User: How can a small helical binder grip a surface that mixes charged side chains, which favor water, with nonpolar prolines and valine? The target is a 2Fe-2S iron-sulfur cluster-binding protein from Bacillaceae.

Target sequence: MKKDASARKDSFPSAPIEKKKPQKRPMKSVRPDVKNQRIVLSQKGNKYYVQPEKGKVLLDAALKQSQDVDYKCRKGTCGKCAVTVESGKDWLMPPSEREQSRLKEQVNKGVRLACQAVTR

Starting binder: SNELYYLIREIERYARMRTRRALYYIMYYLKRIERLIERKKKYLYMIRYHYNDIREAIERELPLERIYILVYDAIYWLRMKAPAILNQ

The two are predicted to dock like this:
């Protein structure tokens, strides 16, 4: 039924990609100027805030920034470093082969392996 | 088959335009690829990942340059996996 190659049925739409919402950056910022360029992670009910560091493994950047994301093997096999990316996913390279193998469909729910994900 | 490579080439052609309008065609052809490979579950979730990644970036009105980074992520993945997809 979904031969929508011809019929675009997704709401990918001419209309709702509206003009830019007013980008009212909250002008209040006690944090670094890069507040809107951070990755927000959740793991076991805790939130972690990581500034992207180009080319760095997400886990390493988090730990360096005192965000104590849980982990064990660092090899992408045990799954202990699984995090959900709440925002900032576009700062991450796409899921690696190990992430794909370990997480499969979970990548579509925003789950990544912090020990394997690389910031762009 | 030849159809997968045709669809990839169409995405690449539109991606070279780097316009917001071309994104509509790119998303259309990505959806066609999803349909073409719908029985290949090993690859299906990643085409959905890329589609949703780009779609969300469009809906959030990220800078066009950022959106096209995601488009080229998808193209790269497709080119890397096309032989395996066709061989399955």
């Amino acid at each position: 039924m979904k031969k929508d190659a011809s019929a675009r049925k997704d709401s990918f739409p001419s209309a709702p990609i509206e003009k830019k919402k007013p980008q009212k950056r909250p002008m209040k910022s006690v944090r670094p100027d890069v507040k809107n360029q951070r990755i927000v992670l959740s793991q076991k009910g805790n939130k972690y805030y990581v500034q992207p560091e180009k080319g760095k493994v997400l886990l390493d950047a988090a730990l360096k920034q005192s965000q104590d994301v849980d982990y064990k093997c660092r090899k992408g096999t045990c799954g202990k470093c699984a995090v959900t990316v709440e925002s900032g996913k576009d700062w991450l390279m796409p899921p690696s082969e190990r992430e794909q193998s370990r997480l499969k469909e979970q990548v579509n729910k925003g789950v990544r392996l912090a020990c394997q994900a690389v910031t762009r | 088959s030849n159809e997968l490579y045709y669809l990839i080439r169409e995405i690449e052609r539109y991606a070279r335009m780097r316009t917001r309008r071309a994104l509509y065609y790119i998303m259309y052809y990505l959806k066609r690829i999803e349909r073409l490979i719908e029985r290949k579950k090993k690859y299906l979730y990643m085409i959905r990942y890329h589609y949703n990644d780009i779609r969300e970036a469009i809906e959030r009105e990220l800078p066009l340059e950022r959106i096209y980074i995601l488009v080229y992520d998808a193209i790269y993945w497709l080119r890397m996996k096309a032989p395996a997809i066709l061989n399955q």

Expert: It has to cover nonpolar atoms while giving nearby charges suitable partners. All structures and effects on binding here are computed, not measured. Each variant is compared with the baseline, the best design so far.

User: What about serine in place of Tyr49, lysine in place of Glu61 and methionine in place of Arg66?

Expert: Tyr49 rests on the target's Pro94, Pro95 and Val107, Arg66 pairs with its Asp90, and Glu61 has no steady contact. The predicted loss is large, with no reliable pose. Removing both a ring and a salt bridge may be responsible.

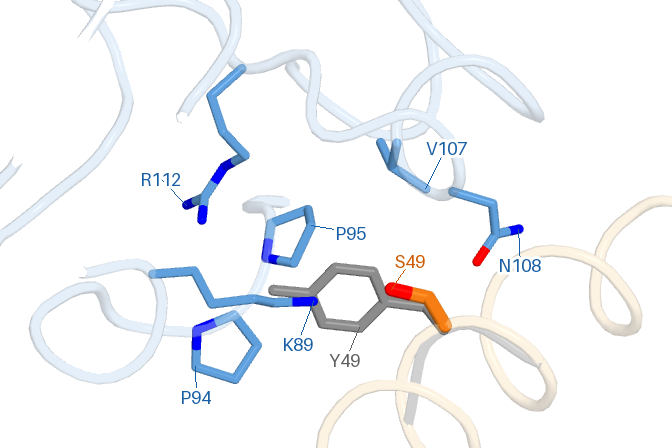
Serine in place of Tyr49 near target Pro94, Pro95 and Val107, with the old side chain gray, the new orange and target residues blue. Only one of the repeated predictions is pictured each time, with dashes for its possible hydrogen bonds; the text goes by what most predictions agree on, which may be fewer bonds.

User: And glutamine in place of Leu23, threonine in place of Tyr45 and asparagine in place of Asp73?

Expert: Tyr45 lies against the target's Gln100, Lys104, Glu105 and Val107, Asp73 pairs with its Arg120, and Leu23 lacks steady contacts. This variant is predicted to bind far more weakly and has no dependable pose. Threonine probably covers less surface, and asparagine lacks the charge.

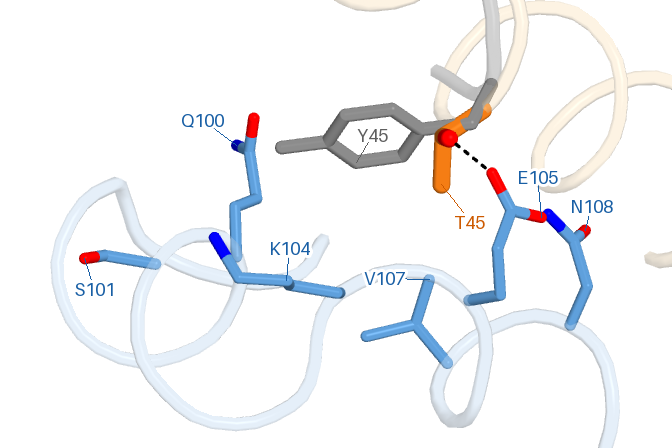
Threonine in place of Tyr45, with target Gln100, Lys104 and Glu105.

User: What does methionine in place of Tyr28 do?

Expert: Tyr28, on helix 2, has no steady target contact. Predicted binding is essentially unchanged. Methionine makes none either, suggesting this position lies outside the interface.

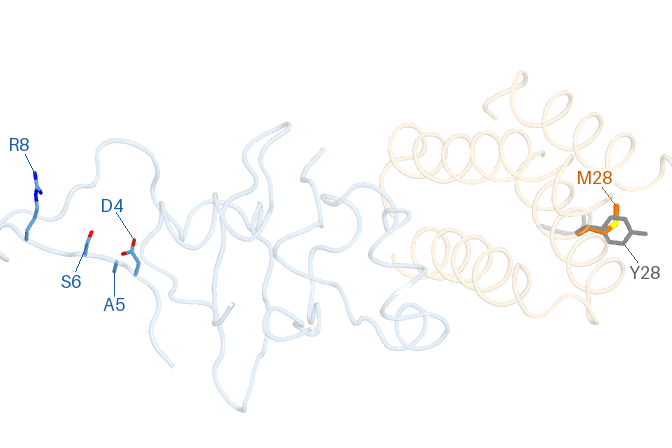
Methionine in place of Tyr28, with target Asp4, Ser6 and Arg8.

User: How about isoleucine in place of Arg35, serine in place of Tyr45 and isoleucine in place of Asp73?

Expert: Arg35 has no regular partner, while Tyr45 hydrogen-bonds to the target's Gln100 backbone and Asp73 pairs with its Arg120. A much weaker binder is expected, with no trustworthy pose. Positions 45 and 73 are again suspects, though their effects cannot be separated.

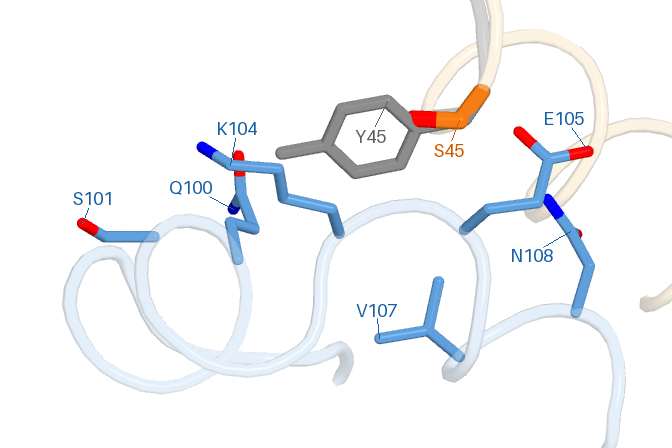
Serine in place of Tyr45, with target Gln100, Lys104 and Val107.

User: Valine in place of Lys81?

Expert: Lys81, on helix 4, forms a salt bridge with the target's Glu97. The prediction is about level. Valine loses that contact, so the pair seems dispensable, perhaps because water competes for it.

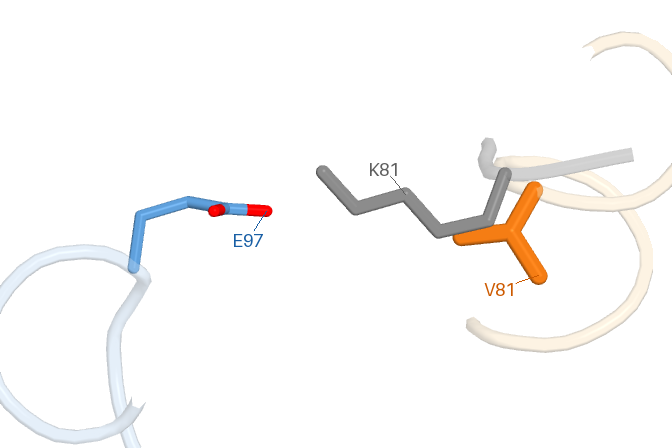
Valine in place of Lys81, with target Glu97.

User: Glutamine in place of Tyr24?

Expert: Tyr24 leans on the target's Phe12 and Pro13. Predicted binding hardly moves. Glutamine gives up both contacts, which apparently contribute little.

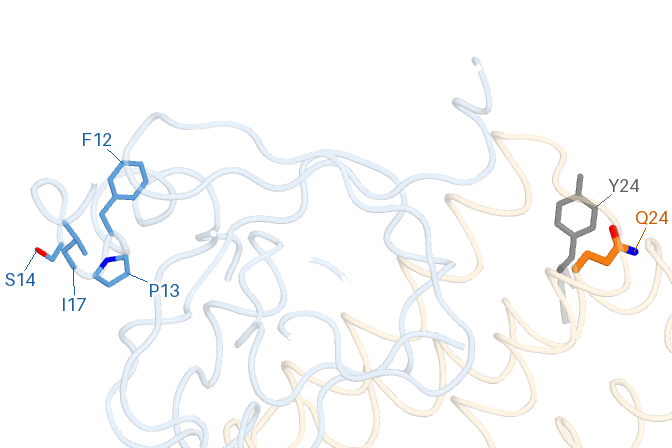
Glutamine in place of Tyr24, with target Phe12 and Pro13.

User: What happens with phenylalanine in place of Arg66?

Expert: Arg66, on helix 4, pairs with the target's Asp90 and touches its Trp91. The predicted gain is large, and this becomes the baseline. The ring meets target Pro32 and Asp90, and in the shifted pose binder Trp77 hydrogen-bonds to target Gln100. These contacts may outweigh the lost salt bridge, although binder Asp53 now sits near the like-charged Asp90.

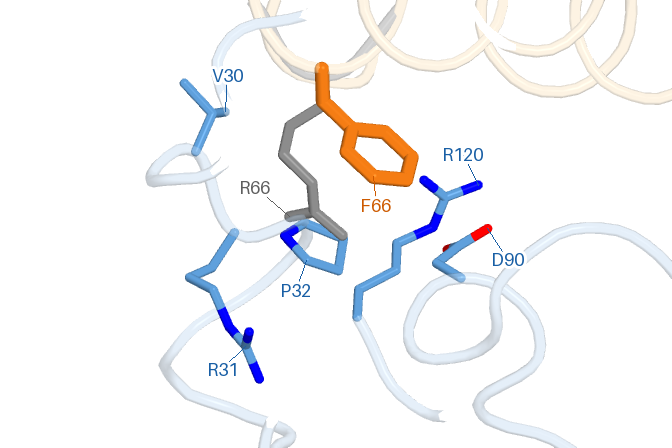
Phenylalanine in place of Arg66, with target Pro32, Asp90 and Arg120.

User: Next, glutamine in place of Met27, glutamate in place of Asp53 and aspartate in place of Glu65?

Expert: Asp53 pairs with the target's Lys89, Glu65 grazes its Val30, and Met27 has no steady contact. The variant is predicted to bind much more weakly. Glu53 pairs with target Arg120 instead, and binder Tyr45 loses several contacts. The longer acid may pull helix 3 out of position.

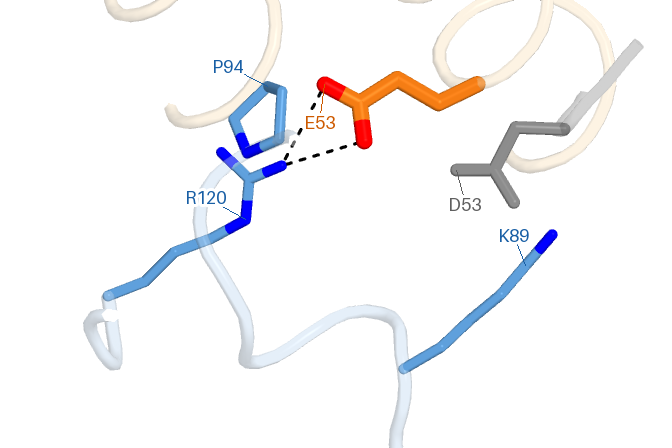
Glutamate in place of Asp53, with target Lys89 and Arg120.

User: And lysine in place of Arg16, serine in place of Asp53 and arginine in place of Phe66?

Expert: Arg16 lacks steady contacts, Asp53 lies by the target's Lys89 and Asp90, and Phe66 touches its Pro32 and Asp90. This combination is predicted to bind more tightly and becomes the baseline. Ser53 hydrogen-bonds to Lys89, while Arg66 regains its salt bridge and bonds to the Asp90 backbone. Binder Asn52 and Arg60 add hydrogen bonds to target Asn108 and the Glu86 backbone. Serine plausibly relieves repulsion from Asp90, but no mutation is isolated here.

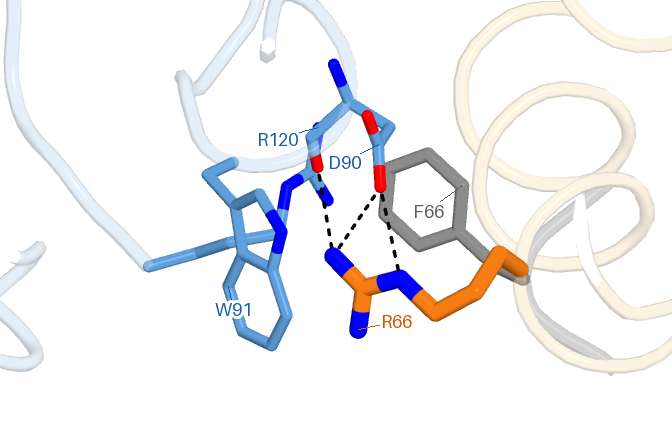
Arginine in place of Phe66, with target Asp90, Trp91 and Arg120.

User: What about valine in place of Met46?

Expert: Met46, on helix 3, lies against the target's Pro95 and Gln100. Predicted binding stays about the same. Valine keeps only Gln100, and a new hydrogen bond from binder Tyr49 to target Arg112 may offset lost contacts.

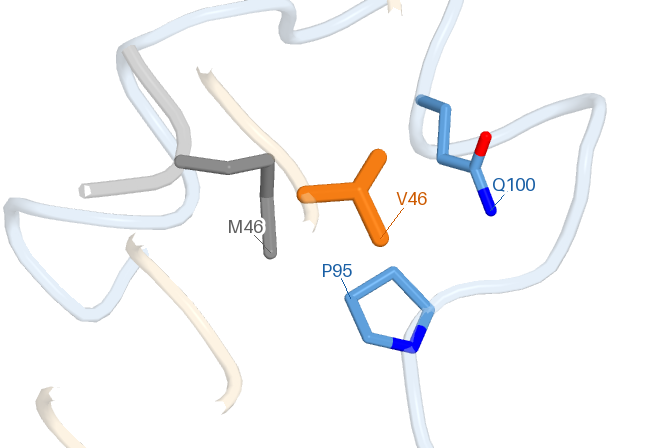
Valine in place of Met46, with target Pro95 and Gln100.

User: Arginine in place of Tyr24?

Expert: In this baseline, Tyr24 has no steady target contact. No real change is predicted. Arginine finds no partner either, consistent with a tolerant position.

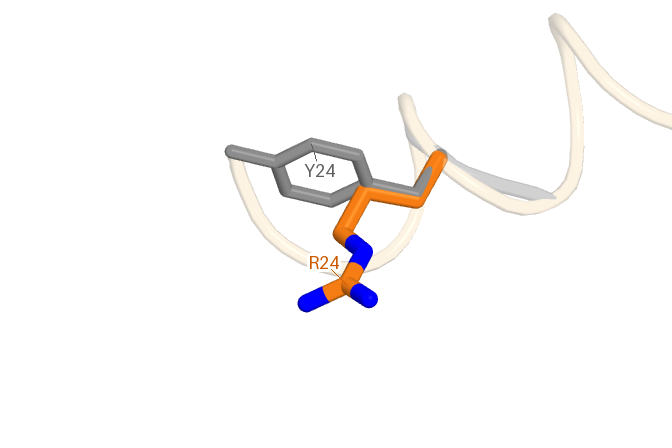
Arginine in place of Tyr24, with no target residue close enough to draw.

User: How about histidine in place of Arg48, phenylalanine in place of Leu62 and methionine in place of Ile69?

Expert: Arg48 brushes the target's Asn108, loop residue Leu62 touches its Asp90, and Ile69 meets its Arg120. The result is a large predicted loss. The replacements keep those partners, but binder Asn52 and Arg60 lose their hydrogen bonds. Altered side-chain shapes may displace helix 3.

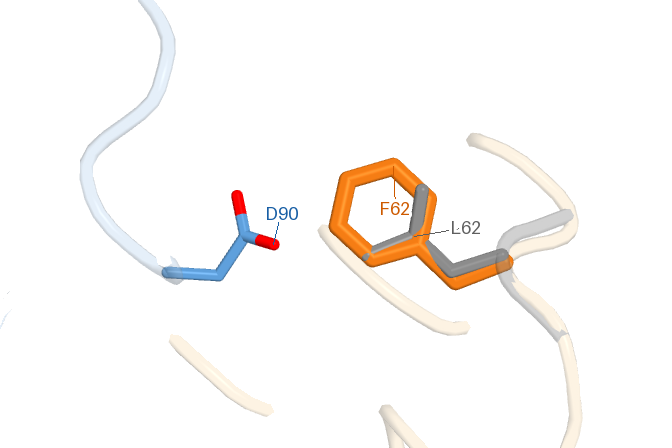
Phenylalanine in place of Leu62, with target Asp90.

User: Tyrosine in place of Glu56, histidine in place of Arg66 and tyrosine in place of Leu70?

Expert: Glu56 pairs with the target's Lys89, while Arg66 and Leu70 both contact its Asp90. This is expected to be a far weaker binder, and its pose is uncertain. Trading two salt bridges for rings may leave those target charges poorly matched.

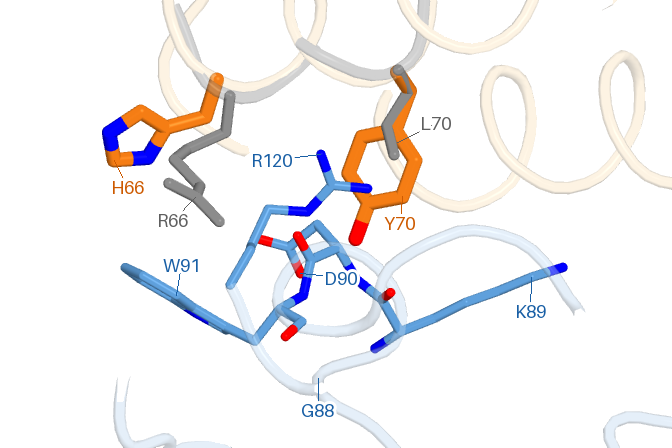
Histidine in place of Arg66 and tyrosine in place of Leu70, with target Lys89, Asp90 and Trp91.

User: What of tryptophan in place of Tyr45, asparagine in place of Arg66 and glutamate in place of Leu70?

Expert: Tyr45 spans the target's Gln100 to Asn108, and Arg66 and Leu70 meet its Asp90. Predicted binding falls sharply. In a different pose, Trp45 keeps only target Lys104 and Glu105, Asn66 has no steady contact, and Glu70 grazes Asp90 and Arg120. Lost contacts and an acid near Asp90 could both contribute.

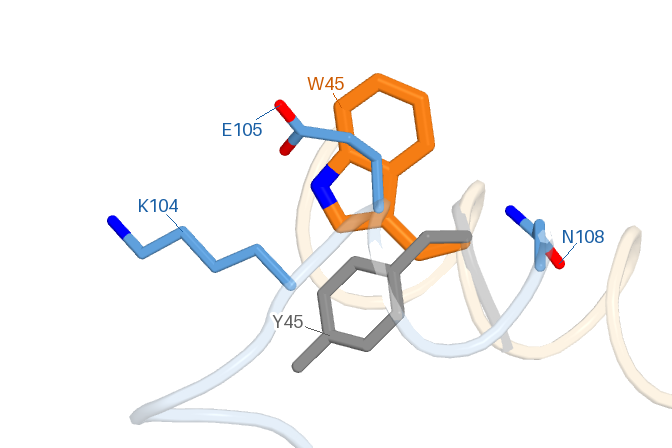
Tryptophan in place of Tyr45, with target Lys104, Glu105 and Asn108.

User: And tryptophan in place of Glu56, histidine in place of Arg60 and tryptophan in place of Asp73?

Expert: Glu56 and Asp73 pair with the target's Lys89 and Arg120, and Arg60 bonds to its Glu86 backbone. The variant is predicted to bind far more weakly. The tryptophans rest against Lys89 and Arg120, while His60 loses contact. Added bulk seemingly cannot replace these polar interactions.

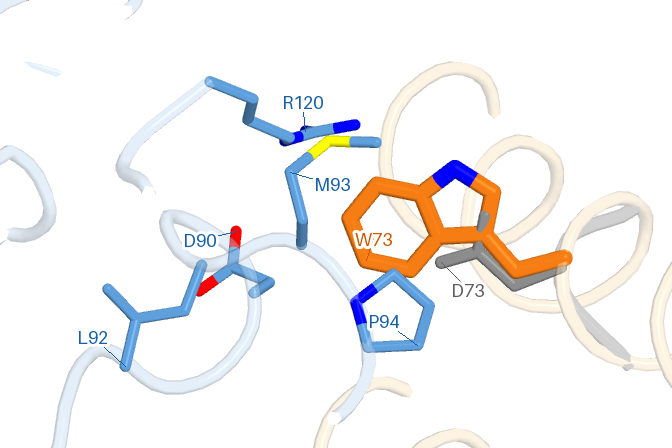
Tryptophan in place of Asp73, with target Met93, Pro94 and Arg120.

User: What does valine in place of Asp73 do alone?

Expert: Asp73 touches the target's Pro94 and pairs with its Arg120. A large loss is predicted. Valine keeps Pro94 but loses the salt bridge, and binder Arg60 and Arg66 lose their bonds to the target backbone. The negative charge likely matters, which fits the earlier variants at this position.

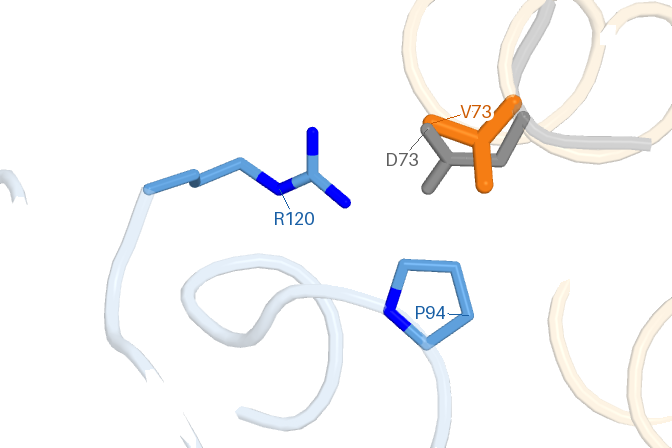
Valine in place of Asp73, with target Pro94 and Arg120.

User: Tyrosine in place of Met46?

Expert: Met46 contacts the target's Pro95 and Gln100. A much weaker binder is expected. Tyrosine bonds to the target's Ser96 backbone, but neighboring binder Tyr45 loses its hydrogen bonds to Gln100 and Asn108. Since valine is tolerated, the ring may be too bulky.

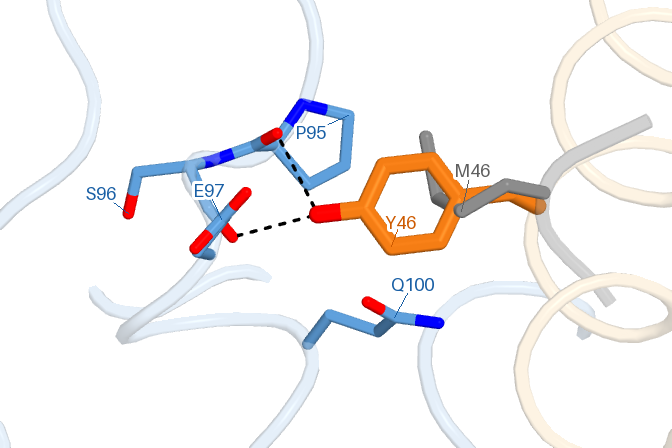
Tyrosine in place of Met46, with target Pro95, Ser96 and Gln100.

User: How about isoleucine in place of Met46, glutamate in place of Ser53 and glutamate in place of Leu62?

Expert: Met46 touches the target's Pro95 and Gln100, Ser53 bonds to its Lys89, and Leu62 meets its Asp90. The predicted loss is large, and no credible pose emerges. Two new acids near Asp90 seem likelier causes than isoleucine, which resembles the tolerated valine.

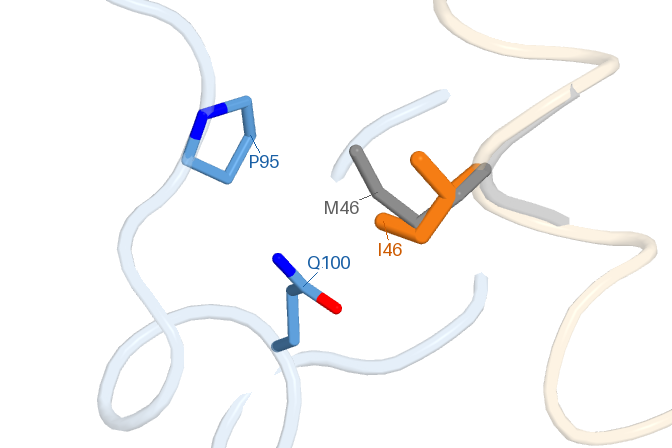
Isoleucine in place of Met46, with target Pro95 and Gln100.

User: And leucine in place of Arg66?

Expert: Arg66 binds the side chain and backbone of the target's Asp90 and touches its Trp91. This variant is predicted to bind much more weakly. Leucine only skims Asp90, and binder Asn52 and Arg60 lose their hydrogen bonds. It apparently offers neither arginine's polar contacts nor phenylalanine's broad face.

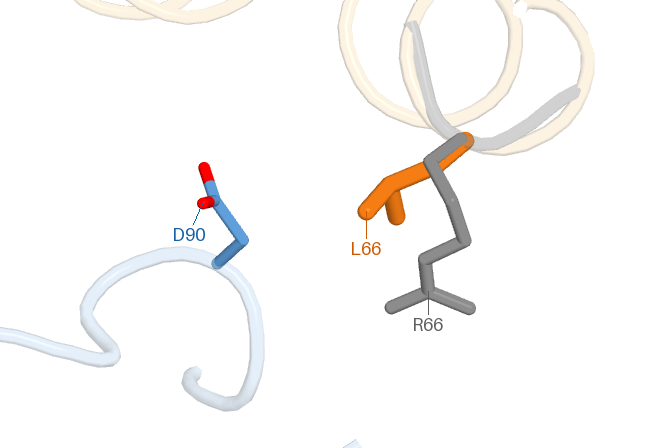
Leucine in place of Arg66, with target Asp90.

User: Which design is best overall?

Expert: The one with lysine in place of Arg16 and serine in place of Asp53, with Arg66 restored. It is predicted to bind far more tightly than the start, with a confidently modelled interface.

Final binder: SNELYYLIREIERYAKMRTRRALYYIMYYLKRIERLIERKKKYLYMIRYHYNSIREAIERELPLERIYILVYDAIYWLRMKAPAILNQ

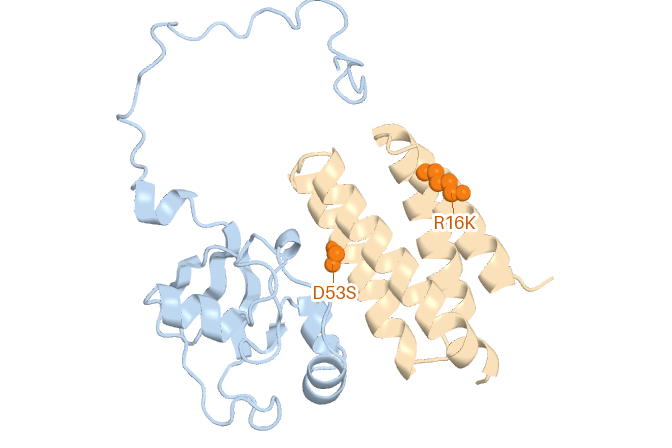
The final complex, with the target pale blue, the binder pale orange and side chains that differ from the start as orange spheres.

User: So what does this target want from a binder?

Expert: The predictions favor an interface built on helices 3 and 4. Binder Tyr45 and Tyr49 cover the target's surface from Pro94 to Asn108, although neither is tested alone. Position 46 suits a modest nonpolar side chain, methionine or valine. Around target Lys89, the best design uses small, neutral Ser53 alongside acidic Glu56. Position 73 favors aspartate facing target Arg120. Position 66 favors arginine against target Asp90 when Ser53 is present, while phenylalanine does better in the starting sequence.

Binder positions 24, 28 and 81 tolerate the changes tried. The predictions argue against tyrosine at 46, leucine at 66, losing the charge at 73 and, less certainly, adding acids near the target's Asp90.